User: The target is an HMA domain-containing protein from Kriegella, with this sequence: MVEVYRTNIRDERQADFLVKRLQEKYPTYKINFDLEDCDNILRVEGKELSAQTEHICGILEDFGFKAIILEDIPNEVSNGIE
The starting design is an antibody Fv, with a heavy chain (VH) and a light chain (VL): VH: EVQLVESGGGLVQPGGSLRLSCVASGFTFSKYSMNWVRQAPGKGLEWLSYISRRGGTTYYADSVKGRFTISRDNAKNSMYLQMNSLRAEDTAVYYCVRDIVLLSDDPDDYDFQSWGQGTLVTVSS VL: DIVMTQSPLSLPVTPGEPASISCRSSQSFPSPMDKLLDWYLQKPGQSPQLLIYLLSYRASGVPDRFSGSGSGTDFTLKISRVEAEDVGVYYCMQGQEGRTFGQGTRLEIK

Backbone model:
Amino acid sequence: MVEVYRTNIRDERQADFLVKRLQEKYPTYKINFDLEDCDNILRVEGKELSAQTEHICGILEDFGFKAIILEDIPNEVSNGIE
Amino acid sequence: EVQLVESGGGLVQPGGSLRLSCVASGFTFSKYSMNWVRQAPGKGLEWLSYISRRGGTTYYADSVKGRFTISRDNAKNSMYLQMNSLRAEDTAVYYCVRDIVLLSDDPDDYDFQSWGQGTLVTVSS
Amino acid sequence: DIVMTQSPLSLPVTPGEPASISCRSSQSFPSPMDKLLDWYLQKPGQSPQLLIYLLSYRASGVPDRFSGSGSGTDFTLKISRVEAEDVGVYYCMQGQEGRTFGQGTRLEIK
């Protein structure tokens, strides 16, 4: 399961530090940032992740940052345009 | 061997422009965020600018914000600093600096920072 | 901008004796963000080199006689036994909001 968060983290060293702290609390999760994205994306992959969303956001807030989970966009397939 | 080679320094008049280059070799350039740091003659270090691994995020020190622009071209293993509206206070040696990668399971990643030799910029009438 | 103030600015040391360099920030950083503090050494005629990152982690190849500590606004680099090769200028750098160096501490052998 993968959850994606918009954040206000803007420096790779801050991101590396936060991943280390998150990984200590969630040793089995795969955690990374993508600061090339304009939303400064935090990506988290693991089991029972929906139950951890509020705690993950709370951890970032305790460090003085913000994280907002990004909602999935339904994939609507349409036929070609005539 | 990891190498960072700065170039493009020289003498320029106040209000002028220069473009510095940093050419990287010996490592996968696109895996590292990069910085420019300067040192005025006989003075300490001043961090100037940061650029993320693919160039999507940049930051500047207040002293250069609006006048300097950092950029990179990963296909050419190169980073640049465009310096406009130069002032006498910008006289310094300019260093290209590679950040470390703290969270990597790639055995080729290094946990040490690399600095170039520096290139001298002199802003004088 | 955050100001980093080092003391002493000049540090003459007898070889084999300990040395301590202080760095103080103008702004308090809540734990654990106060761990984003680095130390650099610039030896005579050389480019700077990273010594300590994340407050207390030694960079590759840095001897264990170097150690970093601190919290909040007060940070310290210690050298347990100074050697002749340790001569140079030491800088702290905060990485919590932008990046800012201290003014430097010149370590010399007396």
């Amino acid at each position: 399961m993968v959850e994606v968060y918009r954040t206000n983290i803007r420096d790779e060293r801050q991101a590396d530090f936060l991943v280390k702290r998150l990984q200590e609390k969630y040793p089995t999760y795969k955690i990374n940032f993508d600061l090339e994205d304009c939303d400064n994306i935090l990506r988290v992959e693991g089991k029972e992740l929906s139950a951890q969303t509020e705690h993950i956001c709370g951890i970032l807030e305790d460090f003085g940052f913000k994280a907002i989970i990004l909602e999935d966009i339904p994939n609507e397939v349409s036929n070609g345009i005539e | 061997e990891v190498q960072l080679v700065e170039s493009g320094g020289g003498l320029v008049q106040p209000g002028g422009s220069l473009r510095l280059s940093c050419v990287a070799s010996g490592f996968t350039f696109s895996k590292y965020s990069m910085n420019w740091v300067r040192q005025a003659p006989g003075k300490g270090l001043e961090w100037l600018s940061y650029i993320s691994r693919r160039g999507g995020t940049t930051y500047y020190a207040d002293s250069v914000k609006g006048r300097f622009t950092i950029s990179r071209d990963n296909a050419k293993n190169s980073m640049y600093l465009q310096m406009n509206s130069l002032r006498a206070e910008d006289t310094a040696v300019y260093y290209c600096v590679r950040d470390i990668v703290l969270l990597s399971d790639d055995p080729d990643d290094y946990d040490f920072q690399s600095w170039g030799q520096g290139t001298l910029v002199t802003v004088s009438s | 901008d955050i100001v980093m103030t080092q003391s002493p600015l000049s540090l003459p040391v007898t070889p084999g004796e300990p040395a301590s360099i202080s760095c103080r920030s103008s702004q308090s950083f809540p734990s654990p963000m106060d761990k984003l503090l680095d130390w650099y050494l610039q030896k005579p005629g050389q480019s700077p080199q990273l010594l300590i990152y994340l407050l207390s982690y030694r960079a590759s190849g840095v001897p264990d006689r170097f150690s970093g500590s601190g919290s909040g606004t007060d940070f310290t680099l210690k050298i347990s036994r100074v050697e002749a090769e340790d001569v140079g200028v030491y800088y702290c750098m905060q990485g919590q909001e932008g990046r800012t160096f201290g003014q430097g501490t010149r370590l010399e052998i007396k």
Which part of the target is the site?

Advisor: It centers on a helix carrying target E12, R13, Q14, D16, F17 and K20, with R10 and D11 just before it. Around that lie D34 on a strand, L35 and E36 in a loop, and D62, F63, G64 and F65, where another helix ends. The surface mixes charge with exposed aromatics. Numbering runs sequentially along each chain. All structures and binding effects here are model predictions, not experimental findings. The starting design, our first parent sequence, has no reliably predicted placement on the target.

User: Take heavy-chain S33G/G55A, in CDR-H1 and CDR-H2. What is the effect?

Advisor: This design is predicted to be deleterious, so the parent sequence stays. Neither version has a trustworthy placement, so contacts cannot explain the result.

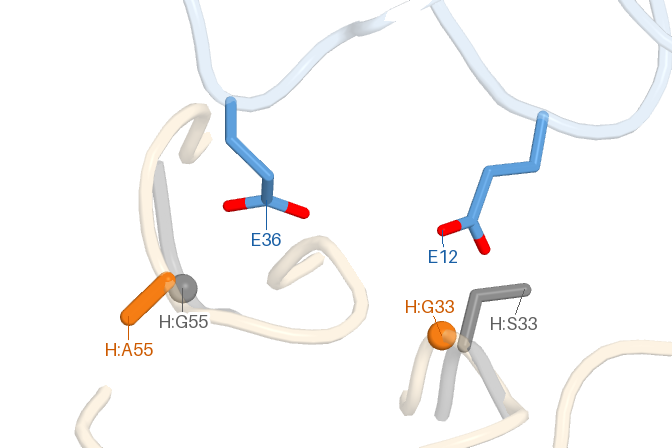
Close-up of heavy-chain S33G/G55A, with old side chains gray, new ones orange, and target E12 and E36 blue. Each close-up shows one of several predicted models, with close polar atoms joined by dashes; only those that persist from model to model count as bonds in the text.

User: And light-chain L36K/L54A, in CDR-L1 and CDR-L2?

Advisor: It is predicted to weaken binding, and the parent sequence is kept. One substitution adds charge and the other trims a nonpolar side chain, but without a dependable pose neither can be blamed.

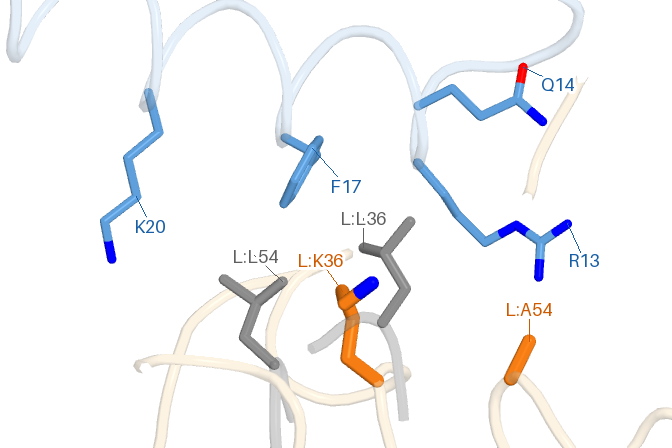
Close-up of light-chain L36K/L54A with target R13, Q14, F17 and K20.

User: What about heavy-chain L102G in CDR-H3 with light-chain G95E in CDR-L3?

Advisor: Again the prediction is deleterious, and the parent sequence is unchanged. The interface remains unresolved before and after, so the cause is open.

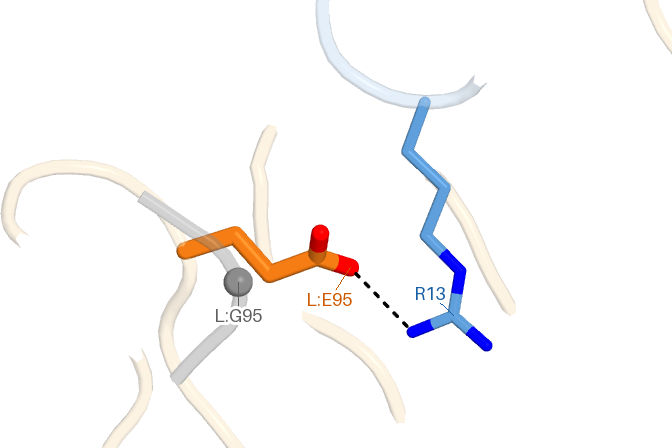
Close-up of light-chain G95E with target R13.

User: Now heavy-chain T57N in CDR-H2 and I100T in CDR-H3, together?

Advisor: This design is predicted to strengthen binding and becomes the parent sequence. A pose now emerges: N57 rests against target R10, while T100 has no lasting contact. Polar asparagine plausibly suits the charged neighborhood, but the two substitutions are not separated.

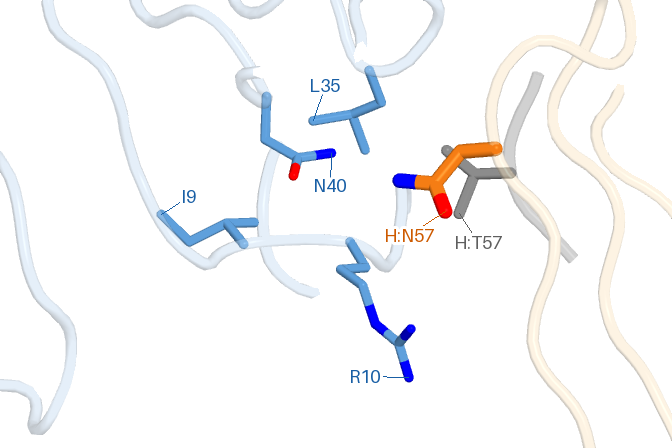
Close-up of heavy-chain T57N with target I9, R10, L35 and N40.

User: On that parent sequence, what does light-chain P32G do in CDR-L1?

Advisor: It is predicted to be neutral, and P32 stays. The proline sits against target F17 and F63; glycine only grazes them. That lost nonpolar contact apparently matters little here.

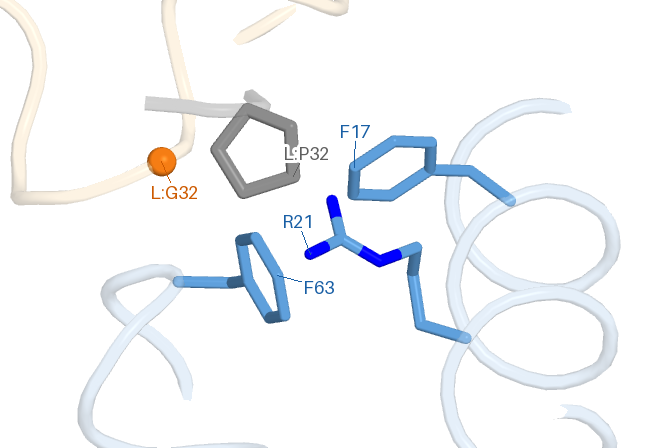
Close-up of light-chain P32G with target F17, R21 and F63.

User: Consider light-chain M33N/L36Y, in the same loop.

Advisor: The prediction is strongly deleterious, so both originals remain. M33 covers target F17, F63 and F65, and L36 lies on R13, Q14 and F17. With the substitutions, the reliable pose disappears. Replacing two nonpolar side chains with more polar ones may disturb this greasy patch, though the pair doesn't show which one matters.

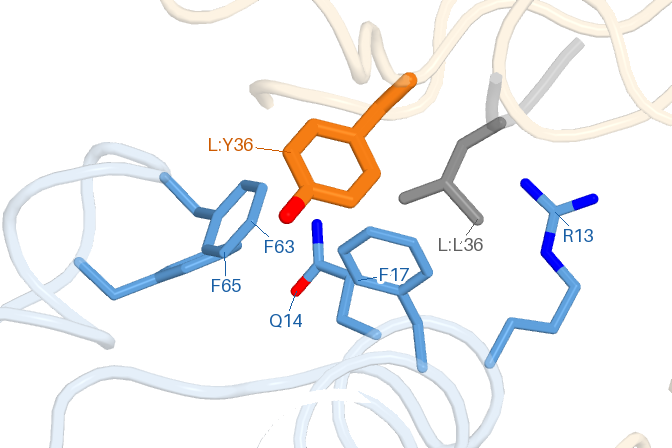
Close-up of light-chain L36Y with target R13, Q14, F17, F63 and F65.

User: How about light-chain P30T in CDR-L1 and E97Y in CDR-L3?

Advisor: Predicted to weaken binding, this design is not carried forward. P30 only skims target D62, and E97 only skims Q14, yet the confident placement is lost. Such slight contacts don't explain why.

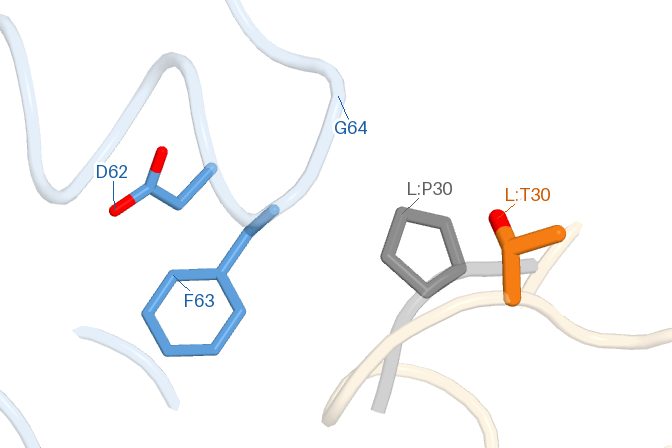
Close-up of light-chain P30T with target D62, F63 and G64.

User: Light-chain G95F, in CDR-L3?

Advisor: It is predicted to be beneficial, and F95 joins the parent sequence. Position 95 keeps its backbone hydrogen bond to target Q14, and the new ring lies against R13. The likely gain is contact area that glycine lacks. Elsewhere, heavy-chain T100 now touches R13 and N57 bonds to the D37 backbone, while hydrogen bonds from Y50 and Y59 are lost.

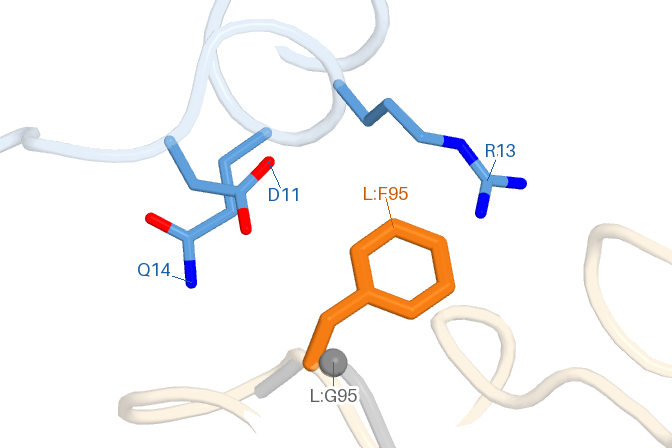
Close-up of light-chain G95F with target D11, R13 and Q14.

User: Nearby, what happens with light-chain R99Y?

Advisor: Binding is predicted to weaken greatly, so R99 is retained. It forms a salt bridge with target D11; with tyrosine there is no reliable pose. Tyrosine lacks the positive charge needed to pair with an aspartate, which probably explains much of the loss.

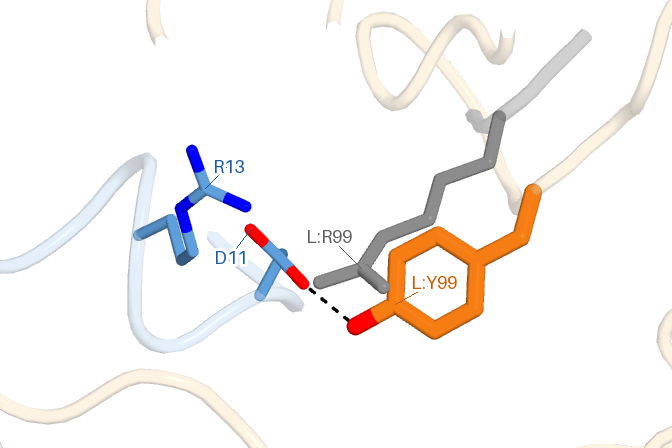
Close-up of light-chain R99Y with target D11 and R13.

User: Light-chain P32G again, now joined by M33Q?

Advisor: Together they are predicted to strengthen binding, and both enter the parent sequence. P32 and M33 give up their contacts with target F17, F63 and F65, and neither replacement makes a lasting one. Instead, heavy-chain S33 meets E12, and Y50 reaches D11 and the E12 backbone. The benefit may come from this resettling, but the local contacts don't account for it.

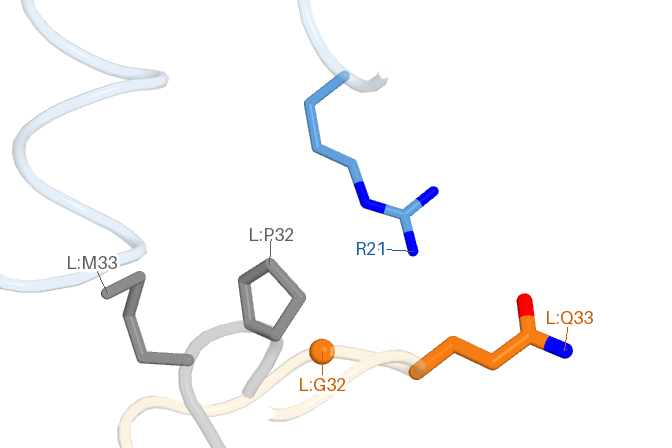
Close-up of light-chain P32G/M33Q with target R21, the old binder laid onto the new pose.

User: And light-chain L36F on this background?

Advisor: This substitution is predicted to be neutral, leaving L36 in the parent sequence. Phenylalanine keeps the contacts with target F17 and F65 and adds Q14. Q33 also gains contacts at F63, but heavy-chain N57 and Y50 lose theirs with R10 and D11, so gains and losses may roughly cancel.

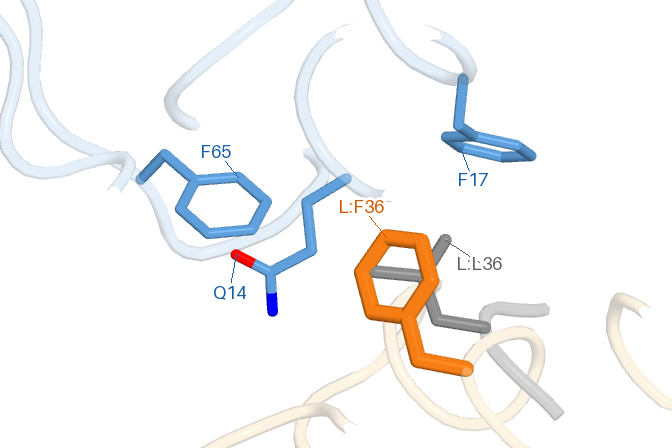
Close-up of light-chain L36F with target Q14, F17 and F65.

User: Try heavy-chain T100L with light-chain Q96V/R99Y.

Advisor: The predicted effect is strongly deleterious, and none is kept. T100 lies on target R13, Q96 hydrogen-bonds to the F63 backbone through its side chain, and R99 pairs with D11. The confident pose vanishes. Losing the R99 charge is a likely contributor, since R99Y alone also fares badly; the other two remain unresolved.

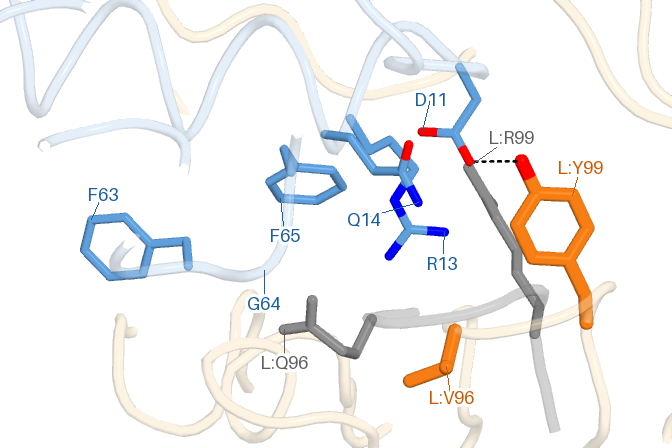
Close-up of light-chain Q96V/R99Y with target D11, R13, Q14, F63, G64 and F65.

User: What of heavy-chain N57W/T100N with light-chain L54F?

Advisor: It is predicted to be deleterious, so the parent sequence stands. W57 keeps its contacts with target R10 and the L35 backbone but loses a hydrogen bond to N40. N100 holds R13 more loosely than T100 did, whereas F54 spreads from F17 onto R13, D16 and K20. Heavy-chain R53 also loses its salt bridge with D16, so the extra aromatic contact apparently doesn't compensate.

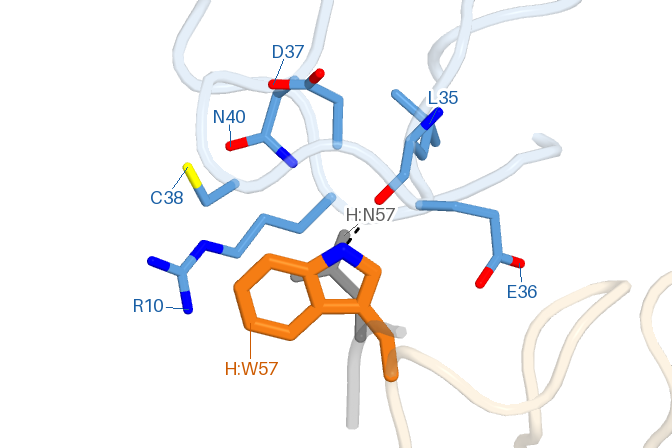
Close-up of heavy-chain N57W with target R10, L35, E36, D37, C38 and N40.

User: Next, light-chain M93Q/F95S, both in CDR-L3?

Advisor: Binding is predicted to weaken greatly, and neither is adopted. M93 merely brushes target R13, but F95 lies firmly on it and has a backbone hydrogen bond to Q14. S95 loses that bond and has only faint contacts. Serine's small side chain may simply cover too little, though M93Q is not ruled out.

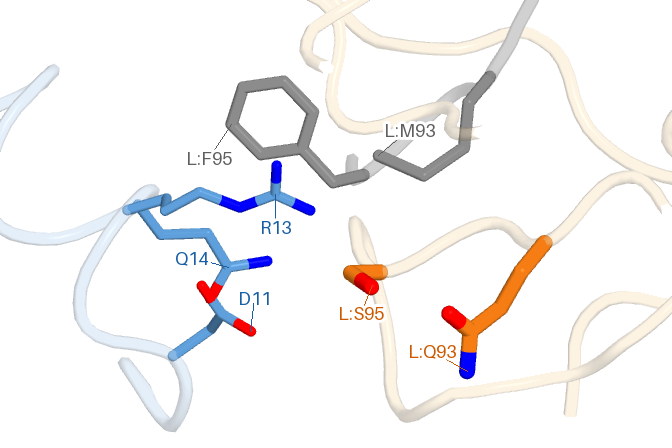
Close-up of light-chain M93Q/F95S with target D11, R13 and Q14.

User: Heavy-chain S52Y/R53Y, with light-chain F95W?

Advisor: A strongly deleterious effect is predicted, and the parent sequence is unchanged. W95 keeps the R13 and Q14 contacts and adds F17. In CDR-H2, however, S52 loses its hydrogen bond to target E36, and R53 its salt bridges with E12 and D16. Swapping a positive side chain for a neutral one beside acidic residues is a plausible cause, though the three changes are not separated.

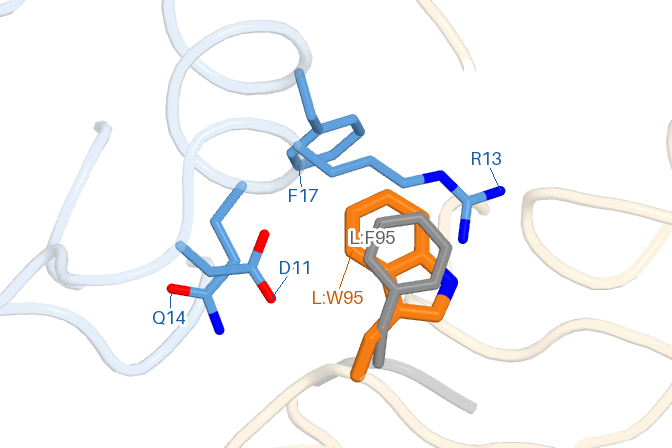
Close-up of light-chain F95W with target D11, R13, Q14 and F17.

User: Heavy-chain S33R, with light-chain S31K/L36F?

Advisor: This design is predicted to be beneficial and becomes the parent sequence. R33 stays against target E12 and adds a salt bridge with D16, taking over a role R53 gives up. F36 covers Q14, F17 and F65, while K31, like S31, only skims D62 and F63. The new charge pairing may help; L36F alone was neutral earlier, but the combination gives no single substitution the credit.

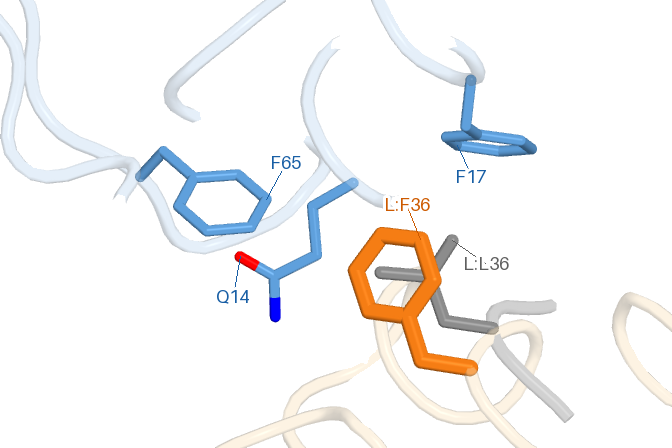
Close-up of light-chain L36F with target Q14, F17 and F65.

User: Which design is best overall, and what does it carry?

Advisor: That latest parent sequence is the best, predicted to bind far better than the start and with a confident modelled interface. It carries heavy-chain S33R/T57N/I100T and light-chain S31K/P32G/M33Q/L36F/G95F: VH: EVQLVESGGGLVQPGGSLRLSCVASGFTFSKYRMNWVRQAPGKGLEWLSYISRRGGNTYYADSVKGRFTISRDNAKNSMYLQMNSLRAEDTAVYYCVRDTVLLSDDPDDYDFQSWGQGTLVTVSS VL: DIVMTQSPLSLPVTPGEPASISCRSSQSFPKGQDKFLDWYLQKPGQSPQLLIYLLSYRASGVPDRFSGSGSGTDFTLKISRVEAEDVGVYYCMQFQEGRTFGQGTRLEIK

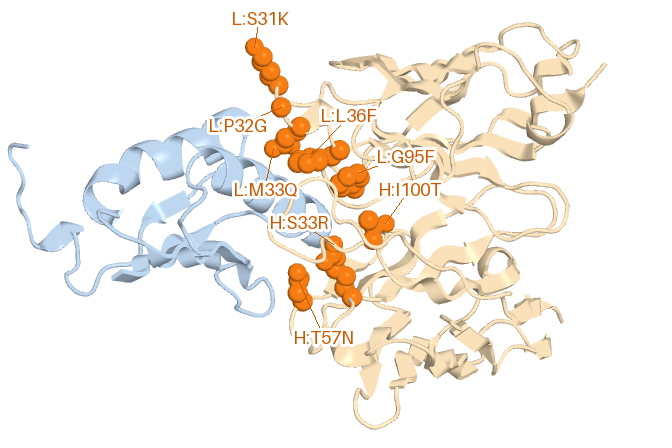
The whole final complex, with the target pale blue, the binder pale orange, and side chains that differ from the start shown as orange spheres.

User: So what does this target want from a binder?

Advisor: The predictions favor matching its charges first. Light-chain R99 to target D11 is the clearest case: tyrosine there fails alone and in combination. Heavy-chain R33 to D16, R54 to D34 and D108 to K20, and light-chain D38 to R13, follow the same logic, though none was tested alone.

Next, cover the helix. At light-chain 95, a large aromatic is favored over glycine; serine fares badly, but alongside M93Q. Light-chain 36 accepts leucine or phenylalanine against F17, while tyrosine was tried only with M33N. L54 also touches F17.

Finally, use polar groups at the edges. Light-chain Q33 bonds to the F63 and G64 backbones, heavy-chain N57 to the R10 backbone, and S52 to the E36 side chain. The backbones of R53, R54 and G56 also bond to E36, so bulky changes in CDR-H2 look risky. Above all, avoid trading an established charge pair for extra aromatic surface.